# Interface side chains in a minibinder designed against acylphosphatase

The target was an acylphosphatase from Coriobacteriales.

Target sequence: MAAGAMDVDEVIARWDIDEPVRLALTFCGTVQGVGFRWTTQALARAAGVGGWVRNEDDGTVSSELQGTGHAVCRVLAGLRDQFADARSSYEFLRRMGLGFSVASCERMPLSGASSHPDLEVRA

Starting binder sequence: LEELKRALEEAMYEIGRAYLREIRRLDEEGDVEAILALPKAFKRIKEAADRALRAIDEEMRRRRR

This is the structural model for those sequences.
Amino acid sequence: MAAGAMDVDEVIARWDIDEPVRLALTFCGTVQGVGFRWTTQALARAAGVGGWVRNEDDGTVSSELQGTGHAVCRVLAGLRDQFADARSSYEFLRRMGLGFSVASCERMPLSGASSHPDLEVRA
Amino acid sequence: LEELKRALEEAMYEIGRAYLREIRRLDEEGDVEAILALPKAFKRIKEAADRALRAIDEEMRRRRR
Repeated sequence: MAAGAMDVDEVIARWDIDEPVRLALTFCGTVQGVGFRWTTQALARAAGVGGWVRNEDDGTVSSELQGTGHAVCRVLAGLRDQFADARSSYEFLRRMGLGFSVASCERMPLSGASSHPDLEVRA
Repeated sequence: LEELKRALEEAMYEIGRAYLREIRRLDEEGDVEAILALPKAFKRIKEAADRALRAIDEEMRRRRR
């Protein structure tokens, strides 16, 4: 659990709205090398969400997701479901979790380029 | 019971390391189908380990009385 980061459920609670949004997000935790970008793409495709996702040199994953607030939040909920740690009384099992947090989330103006449903996985 | 608990913990560490190696390879390859499936399987293994450890610990506590 990263200090100062948001739980993804907090982001969902704010943005699960019935209007188009474009969200710029940074994900932190064990997010590189675990299939996070590819999972984001698959979820975005299923939800009709456009944008891009990219590994950053500092170990985070950055993304822009555009769609209805509901559709974007379905992507976020899917990431939570795929990568959330199992709750356990046993520390060593908790340490095997691949959980993530949202280091930042900001709404951006809508973009025509991000209206395409095929989310781009960048390097 | 203590030996069984230790063996389960050791097995889980080994499984976790193997999982991390495989998911890294799949991430590099972009094998989306496997990437969606493998973490779910590992989560189920962790949940089963949690249940087994709870059962072992409860029996150990019962026997100390």

All structures and effects on binding described here were predicted computationally, and none was measured in a laboratory.

## Contacts around target Gly33–Trp38 and Met96

The first design changed binder isoleucine 23 to alanine and aspartate 27 to glutamate, both in helix 1. Ile23 had packed against target Val34. Asp27 had rested on target Gly33 and Gly35, with hydrogen bonds to Gly35 and Trp38 and a salt bridge to Arg37. Following these swaps, predicted binding was greatly reduced, and the starting binder remained the template, the best design so far on which each new one was built. Ala23 still met Val34 and Glu27 kept the salt bridge, but the bond to Trp38 disappeared. Either the smaller hydrophobic group or the longer acid could have been responsible.

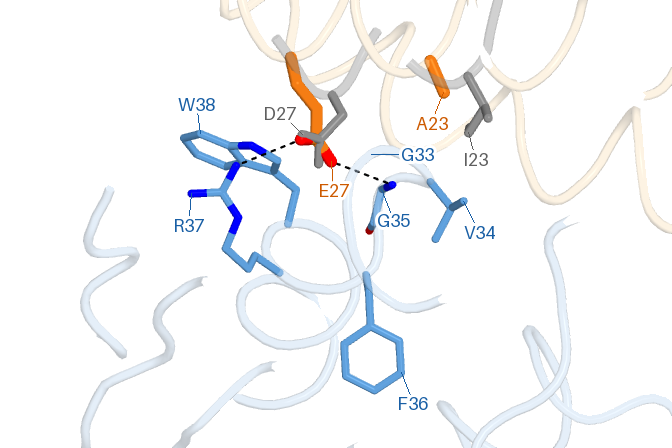
Isoleucine 23 to alanine and aspartate 27 to glutamate near target Val34, Arg37 and Trp38, with old side chains gray, new ones orange and target residues blue. Here and below, any dashes link polar atoms that lie close in one sampled model; a bond that most other predictions lack is treated as absent in the text.

In helix 2, phenylalanine 42, which lay against target Met96, was changed to valine. In the modelled complex, this was an affinity-reducing swap. Valine scarcely reached Met96, and binder Tyr13 lost that contact too, suggesting that the ring's bulk supported the local packing.

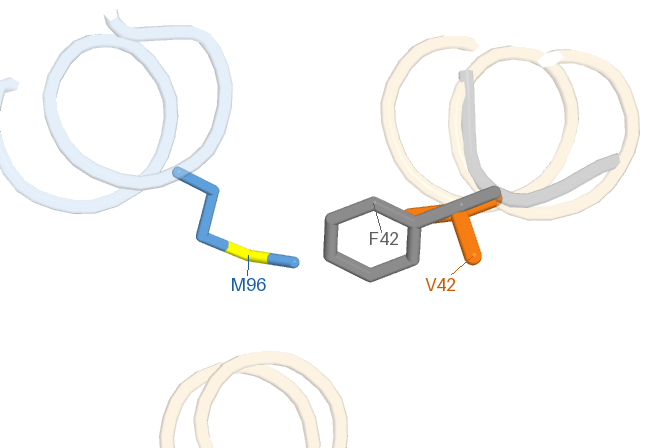
Phenylalanine 42 to valine beside target Met96.

Glutamate 47 to arginine reversed a charge in helix 2 that had only grazed target Ala86. By the model's reckoning, the variant bound about as well as the template, which was kept. Arg47 found no lasting partner, so charge probably mattered little at this peripheral site.

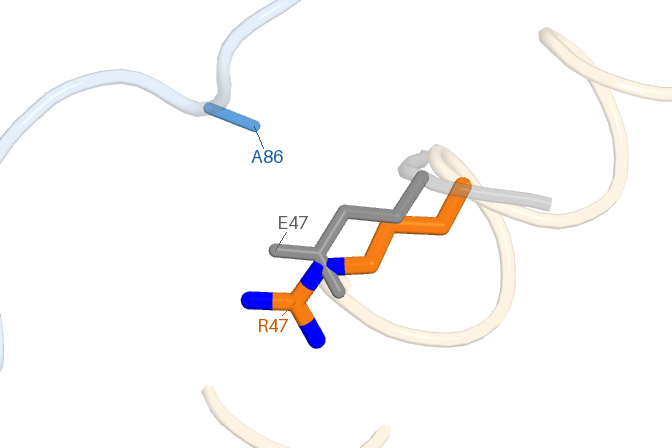
Glutamate 47 to arginine near target Ala86.

Tyrosine 13 to leucine replaced a helix 1 ring resting on target Phe92 and Met96. Introduced into the template, it produced no net change in predicted binding and was not adopted. Leucine reached both partners, so an aliphatic side chain apparently sufficed.

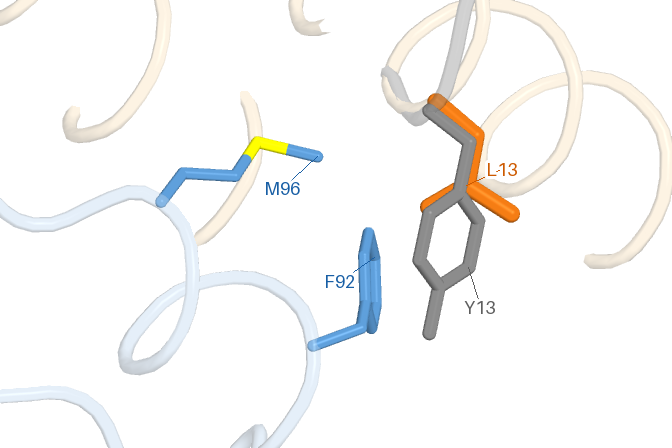
Tyrosine 13 to leucine beside target Phe92 and Met96.

Further along helix 1, tyrosine 19, in contact with target Leu98, was changed to glutamine. When this swap was introduced, computed binding was weakened. Gln19 made no stable contact and the binder shifted, perhaps because a polar amide was a poor substitute for a ring against leucine.

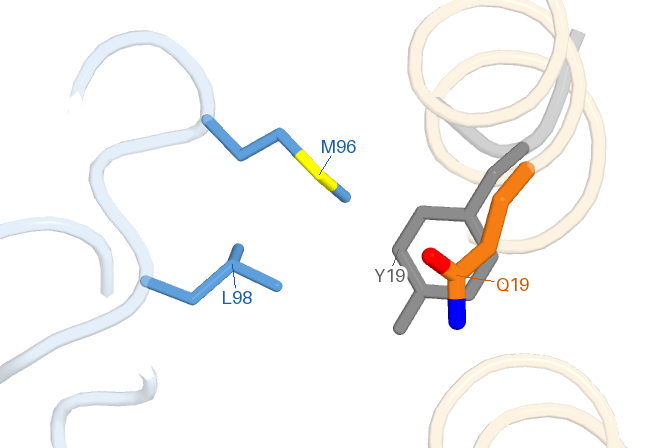
Tyrosine 19 to glutamine near target Met96 and Leu98.

## The surface around target Gln82 and the Gly33–Gly35 loop

The next design combined lysine 40 to arginine with glutamate 47 to aspartate, at helix 2 positions that had brushed target Gln82 and Ala86, respectively. Following the swaps, predicted binding was essentially unaltered, and the template stood. Arg40 hydrogen-bonded to Gln82, while Asp47 had no steady partner. The new bond may have done little more than replace bonds to water.

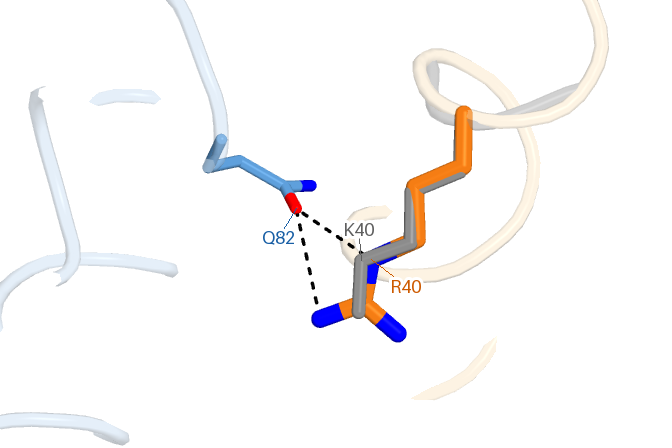
Lysine 40 to arginine beside target Gln82.

Also in helix 2, valine 32 to threonine was paired with proline 39 to glutamine. The valine had packed against target Trp38 and the proline against target Gln82. For the modelled complex, the pair was affinity-enhancing, and this design became the template. Both contacts persisted, and binder Gln39 added a hydrogen bond to target Thr39. Elsewhere, binder Glu9 gained bonds to the backbone of target Glu91 and Phe92, although helix 1 lost some hydrophobic packing. Glutamine plausibly helped by supplying hydrogen-bonding groups that proline lacks, but neither swap was tested alone.

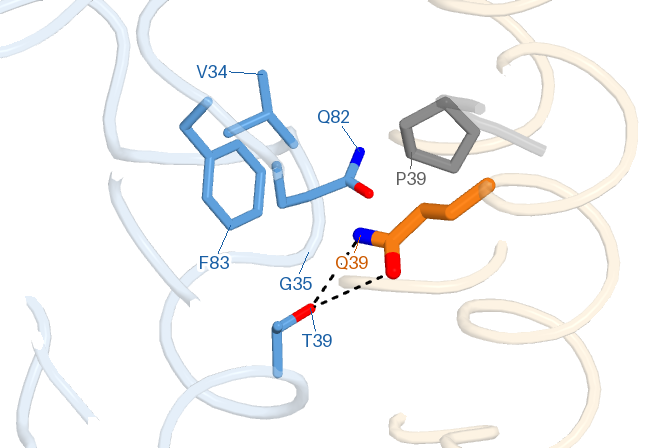
Proline 39 to glutamine near target Val34, Thr39 and Gln82.

On this template, isoleucine 23 to alanine was tried alone, shortening the side chain that met target Val34. The model judged the variant a far weaker binder. Alanine only skimmed target Gly33 and Val34, and the binder moved, suggesting that isoleucine's branched bulk helped seat it on the loop. This swap might therefore have been enough to explain the first design's outcome.

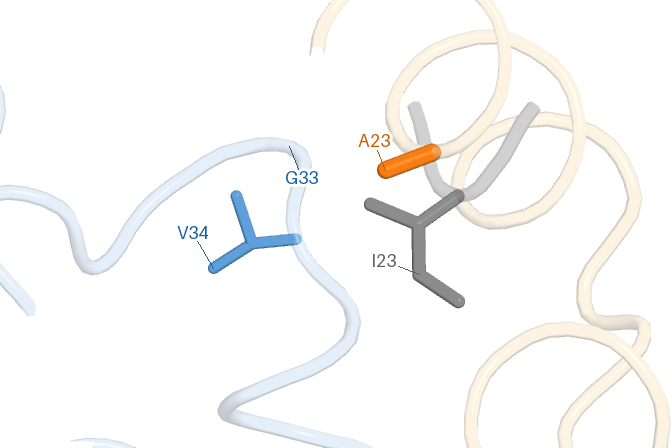
Isoleucine 23 to alanine beside target Gly33 and Val34.

Another helix 2 design changed isoleucine 35 to serine and glutamine 39 to histidine. Ile35 had covered target Gly35 and Trp38, while Gln39 had engaged target Thr39 and Gln82. Together the swaps produced a large loss in predicted binding. The binder was repositioned, with Ser35 hardly reaching the loop. His39 gave up Thr39, bonding instead to the Gln82 backbone and lying against target Phe83 and Leu98. Loss of the isoleucine's packing was a likely cause, although histidine may have contributed.

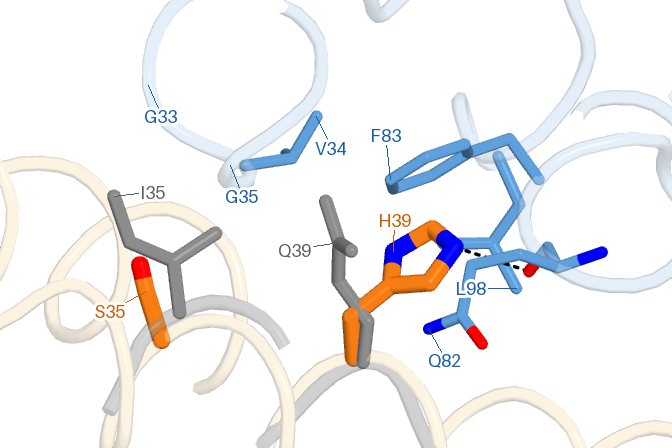
Isoleucine 35 to serine and glutamine 39 to histidine near target Gly35, Gln82, Phe83 and Leu98, with the old binder superimposed on the new pose.

Aspartate 27 to asparagine neutralized the binder residue that paired with target Arg37 and bonded to Gly35 and Trp38. When it entered the template, predicted binding was severely weakened. The binder could no longer be placed reliably on the target. Since asparagine has nearly the shape of aspartate, the negative charge was probably what mattered.

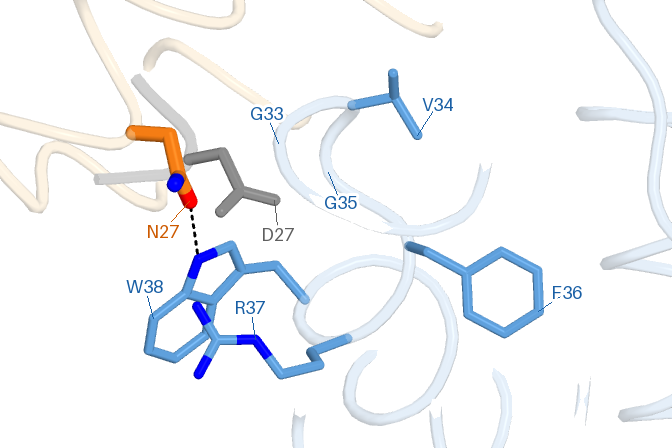
Aspartate 27 to asparagine near target Gly35, Arg37 and Trp38.

## The flanks at target Trp38 and Tyr90–Phe92

Glycine 30 to isoleucine, in the binder's connecting loop, accompanied leucine 53 to phenylalanine in helix 2. Gly30 had lightly touched target Trp38, and Leu53 had rested on target Tyr90 and Phe92. Following these swaps, computed binding was sharply reduced. Ile30 packed against Trp38 and Phe53 kept both aromatic partners, so the local contacts did not explain the loss. A branched residue may have strained a turn suited to glycine, but the swaps were not separated.

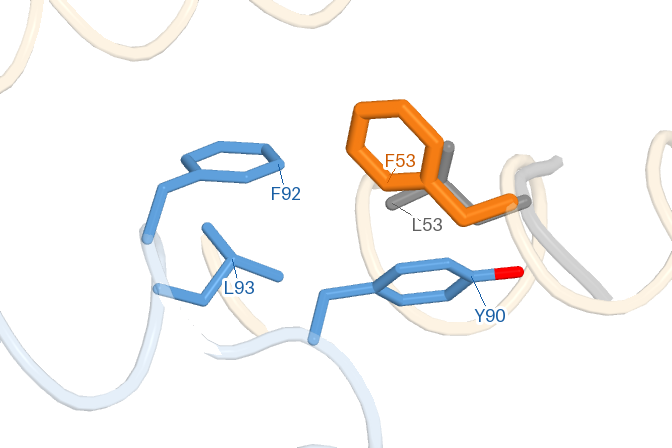
Leucine 53 to phenylalanine near target Tyr90, Phe92 and Leu93.

Glutamate 9 to leucine, in helix 1, was combined with glutamine 39 to glutamate. Glu9 had bonded to the backbone of target Glu91 and Phe92, and Gln39 had contacted target Thr39 and Gln82. In the predicted complex, the combination was affinity-reducing. Leu9 lay on Phe92 and Glu39 preserved the glutamine's contacts, but binder Glu10 lost a salt bridge to target Arg95. The cost may have come from disturbing helix 1 or from partly burying a charge at position 39.

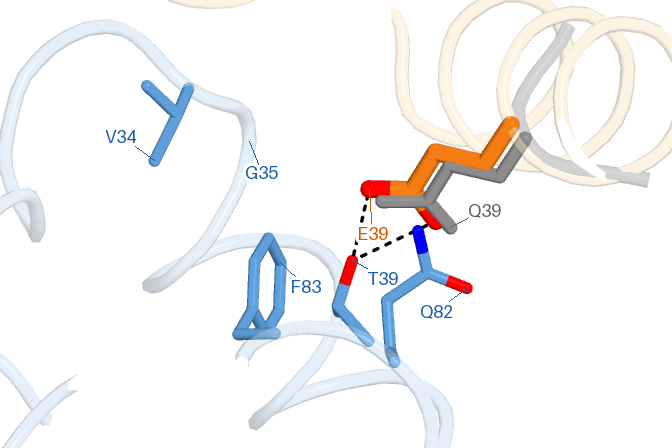
Glutamine 39 to glutamate near target Thr39 and Gln82.

Threonine 32 to glutamine and leucine 53 to glutamine altered both flanks, where the threonine had met target Trp38 and the leucine target Tyr90 and Phe92. By the model's estimate, this design was about as good a binder as the template, and it was not carried forward. Gln32 hydrogen-bonded to target Trp38, Gln41 and Arg45, while Gln53 bonded to Tyr90 but left Phe92. The polar gains may have been offset by lost packing or the cost of shedding water.

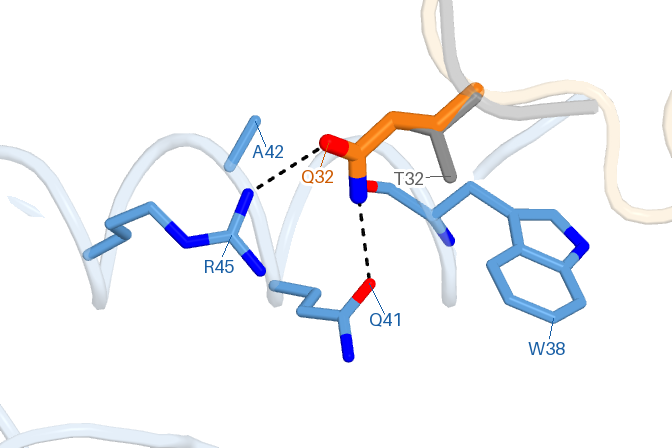
Threonine 32 to glutamine near target Trp38, Gln41, Ala42 and Arg45.

## Charged contacts and the target Met96–Leu98 patch

Aspartate 27 to leucine put a hydrocarbon where the binder's carboxylate had engaged target Arg37 and the Gly35 backbone. Introduced into the template, it produced a steep loss in predicted binding. As with asparagine, no dependable arrangement of the complex emerged, reinforcing the inference that this site required an acid.

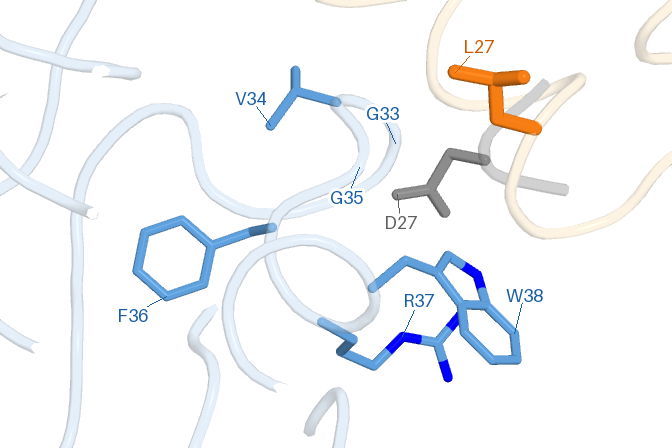
Aspartate 27 to leucine near target Gly35, Arg37 and Trp38.

Glutamine 39 to alanine was made together with lysine 46 to glycine in helix 2. Gln39 had bonded to target Thr39 and leaned on Gln82, while Lys46 had formed a salt bridge with target Asp85 and touched Leu93. When both swaps were introduced, modelled binding was weakened. Ala39 made only marginal contact with Gln82, and Gly46 had no stable partner. Either truncation could have mattered, as could glycine's tendency to loosen helices.

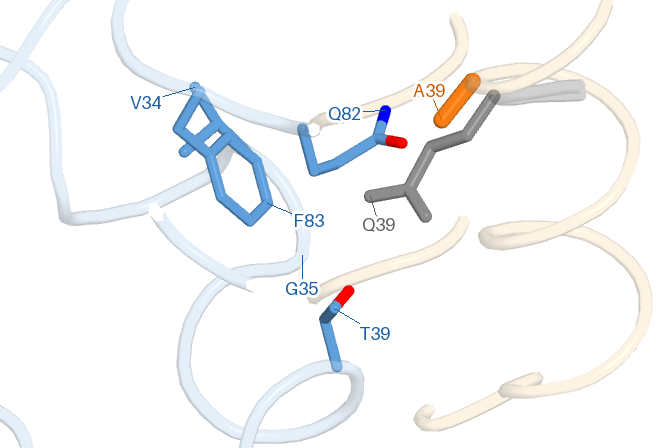
Glutamine 39 to alanine near target Thr39 and Gln82.

Glycine 16 to phenylalanine placed a ring at a helix 1 position that had scarcely reached target Met96. Following this swap, predicted binding was enhanced, and the design became the template. Phe16 packed against target Met96 and Leu98. Binder Met12 regained target Leu93 and Met96, and binder Tyr13 regained target Phe92, although binder Glu9 lost its bonds to the target backbone. The ring probably filled a gap over this hydrophobic patch, and replacing glycine may also have steadied the helix.

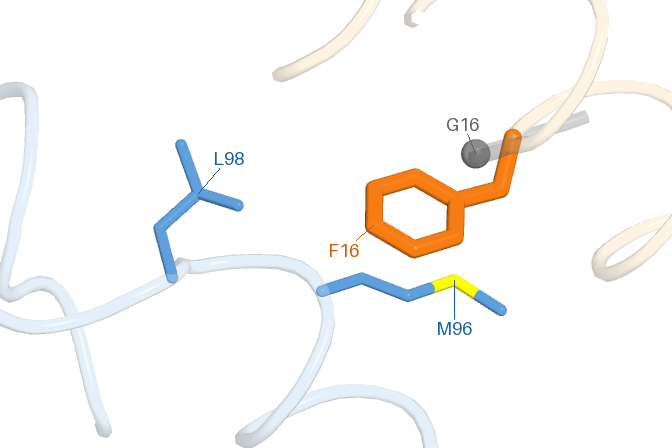
Glycine 16 to phenylalanine beside target Met96 and Leu98.

## The interface as a whole

The best design carried glycine 16 to phenylalanine, valine 32 to threonine and proline 39 to glutamine. It was predicted to bind far better than the starting binder, through a confidently modelled interface.

Final binder sequence: LEELKRALEEAMYEIFRAYLREIRRLDEEGDTEAILALQKAFKRIKEAADRALRAIDEEMRRRRR

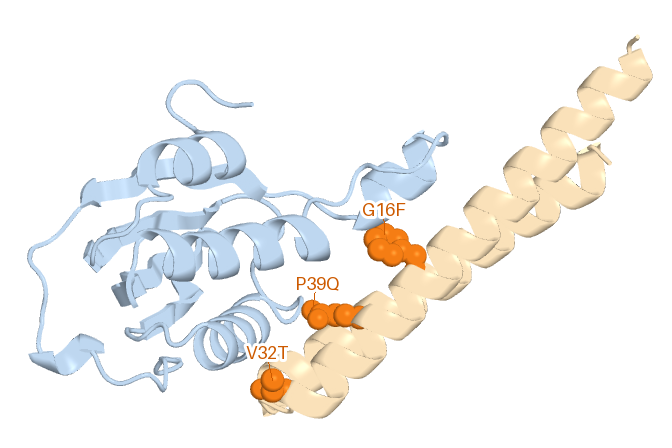
The final complex, with the target pale blue, the binder pale orange and the side chains that differ from the start shown as orange spheres.

At target Gly33–Trp38, the predictions favored a binder with aspartate at position 27, facing Arg37 and supported by bulky hydrophobic side chains at 23 and probably 35. Over target Phe92, Met96 and Leu98, they favored large, mostly nonpolar binder residues, namely Phe16, Phe42 and Tyr19, although Tyr19 made no steady contact in the final complex. Position 13 accepted tyrosine or leucine. Near target Thr39 and Gln82, they favored a neutral glutamine at binder position 39 alongside Thr32, on evidence drawn only from paired swaps.

The predictions disfavored removing the charge at binder position 27 or shrinking the hydrophobic anchors and, less certainly, placing a branched residue at 30 or glycine at 46. Designs that added peripheral hydrogen bonds from positions 32, 40 or 53 brought no predicted advantage.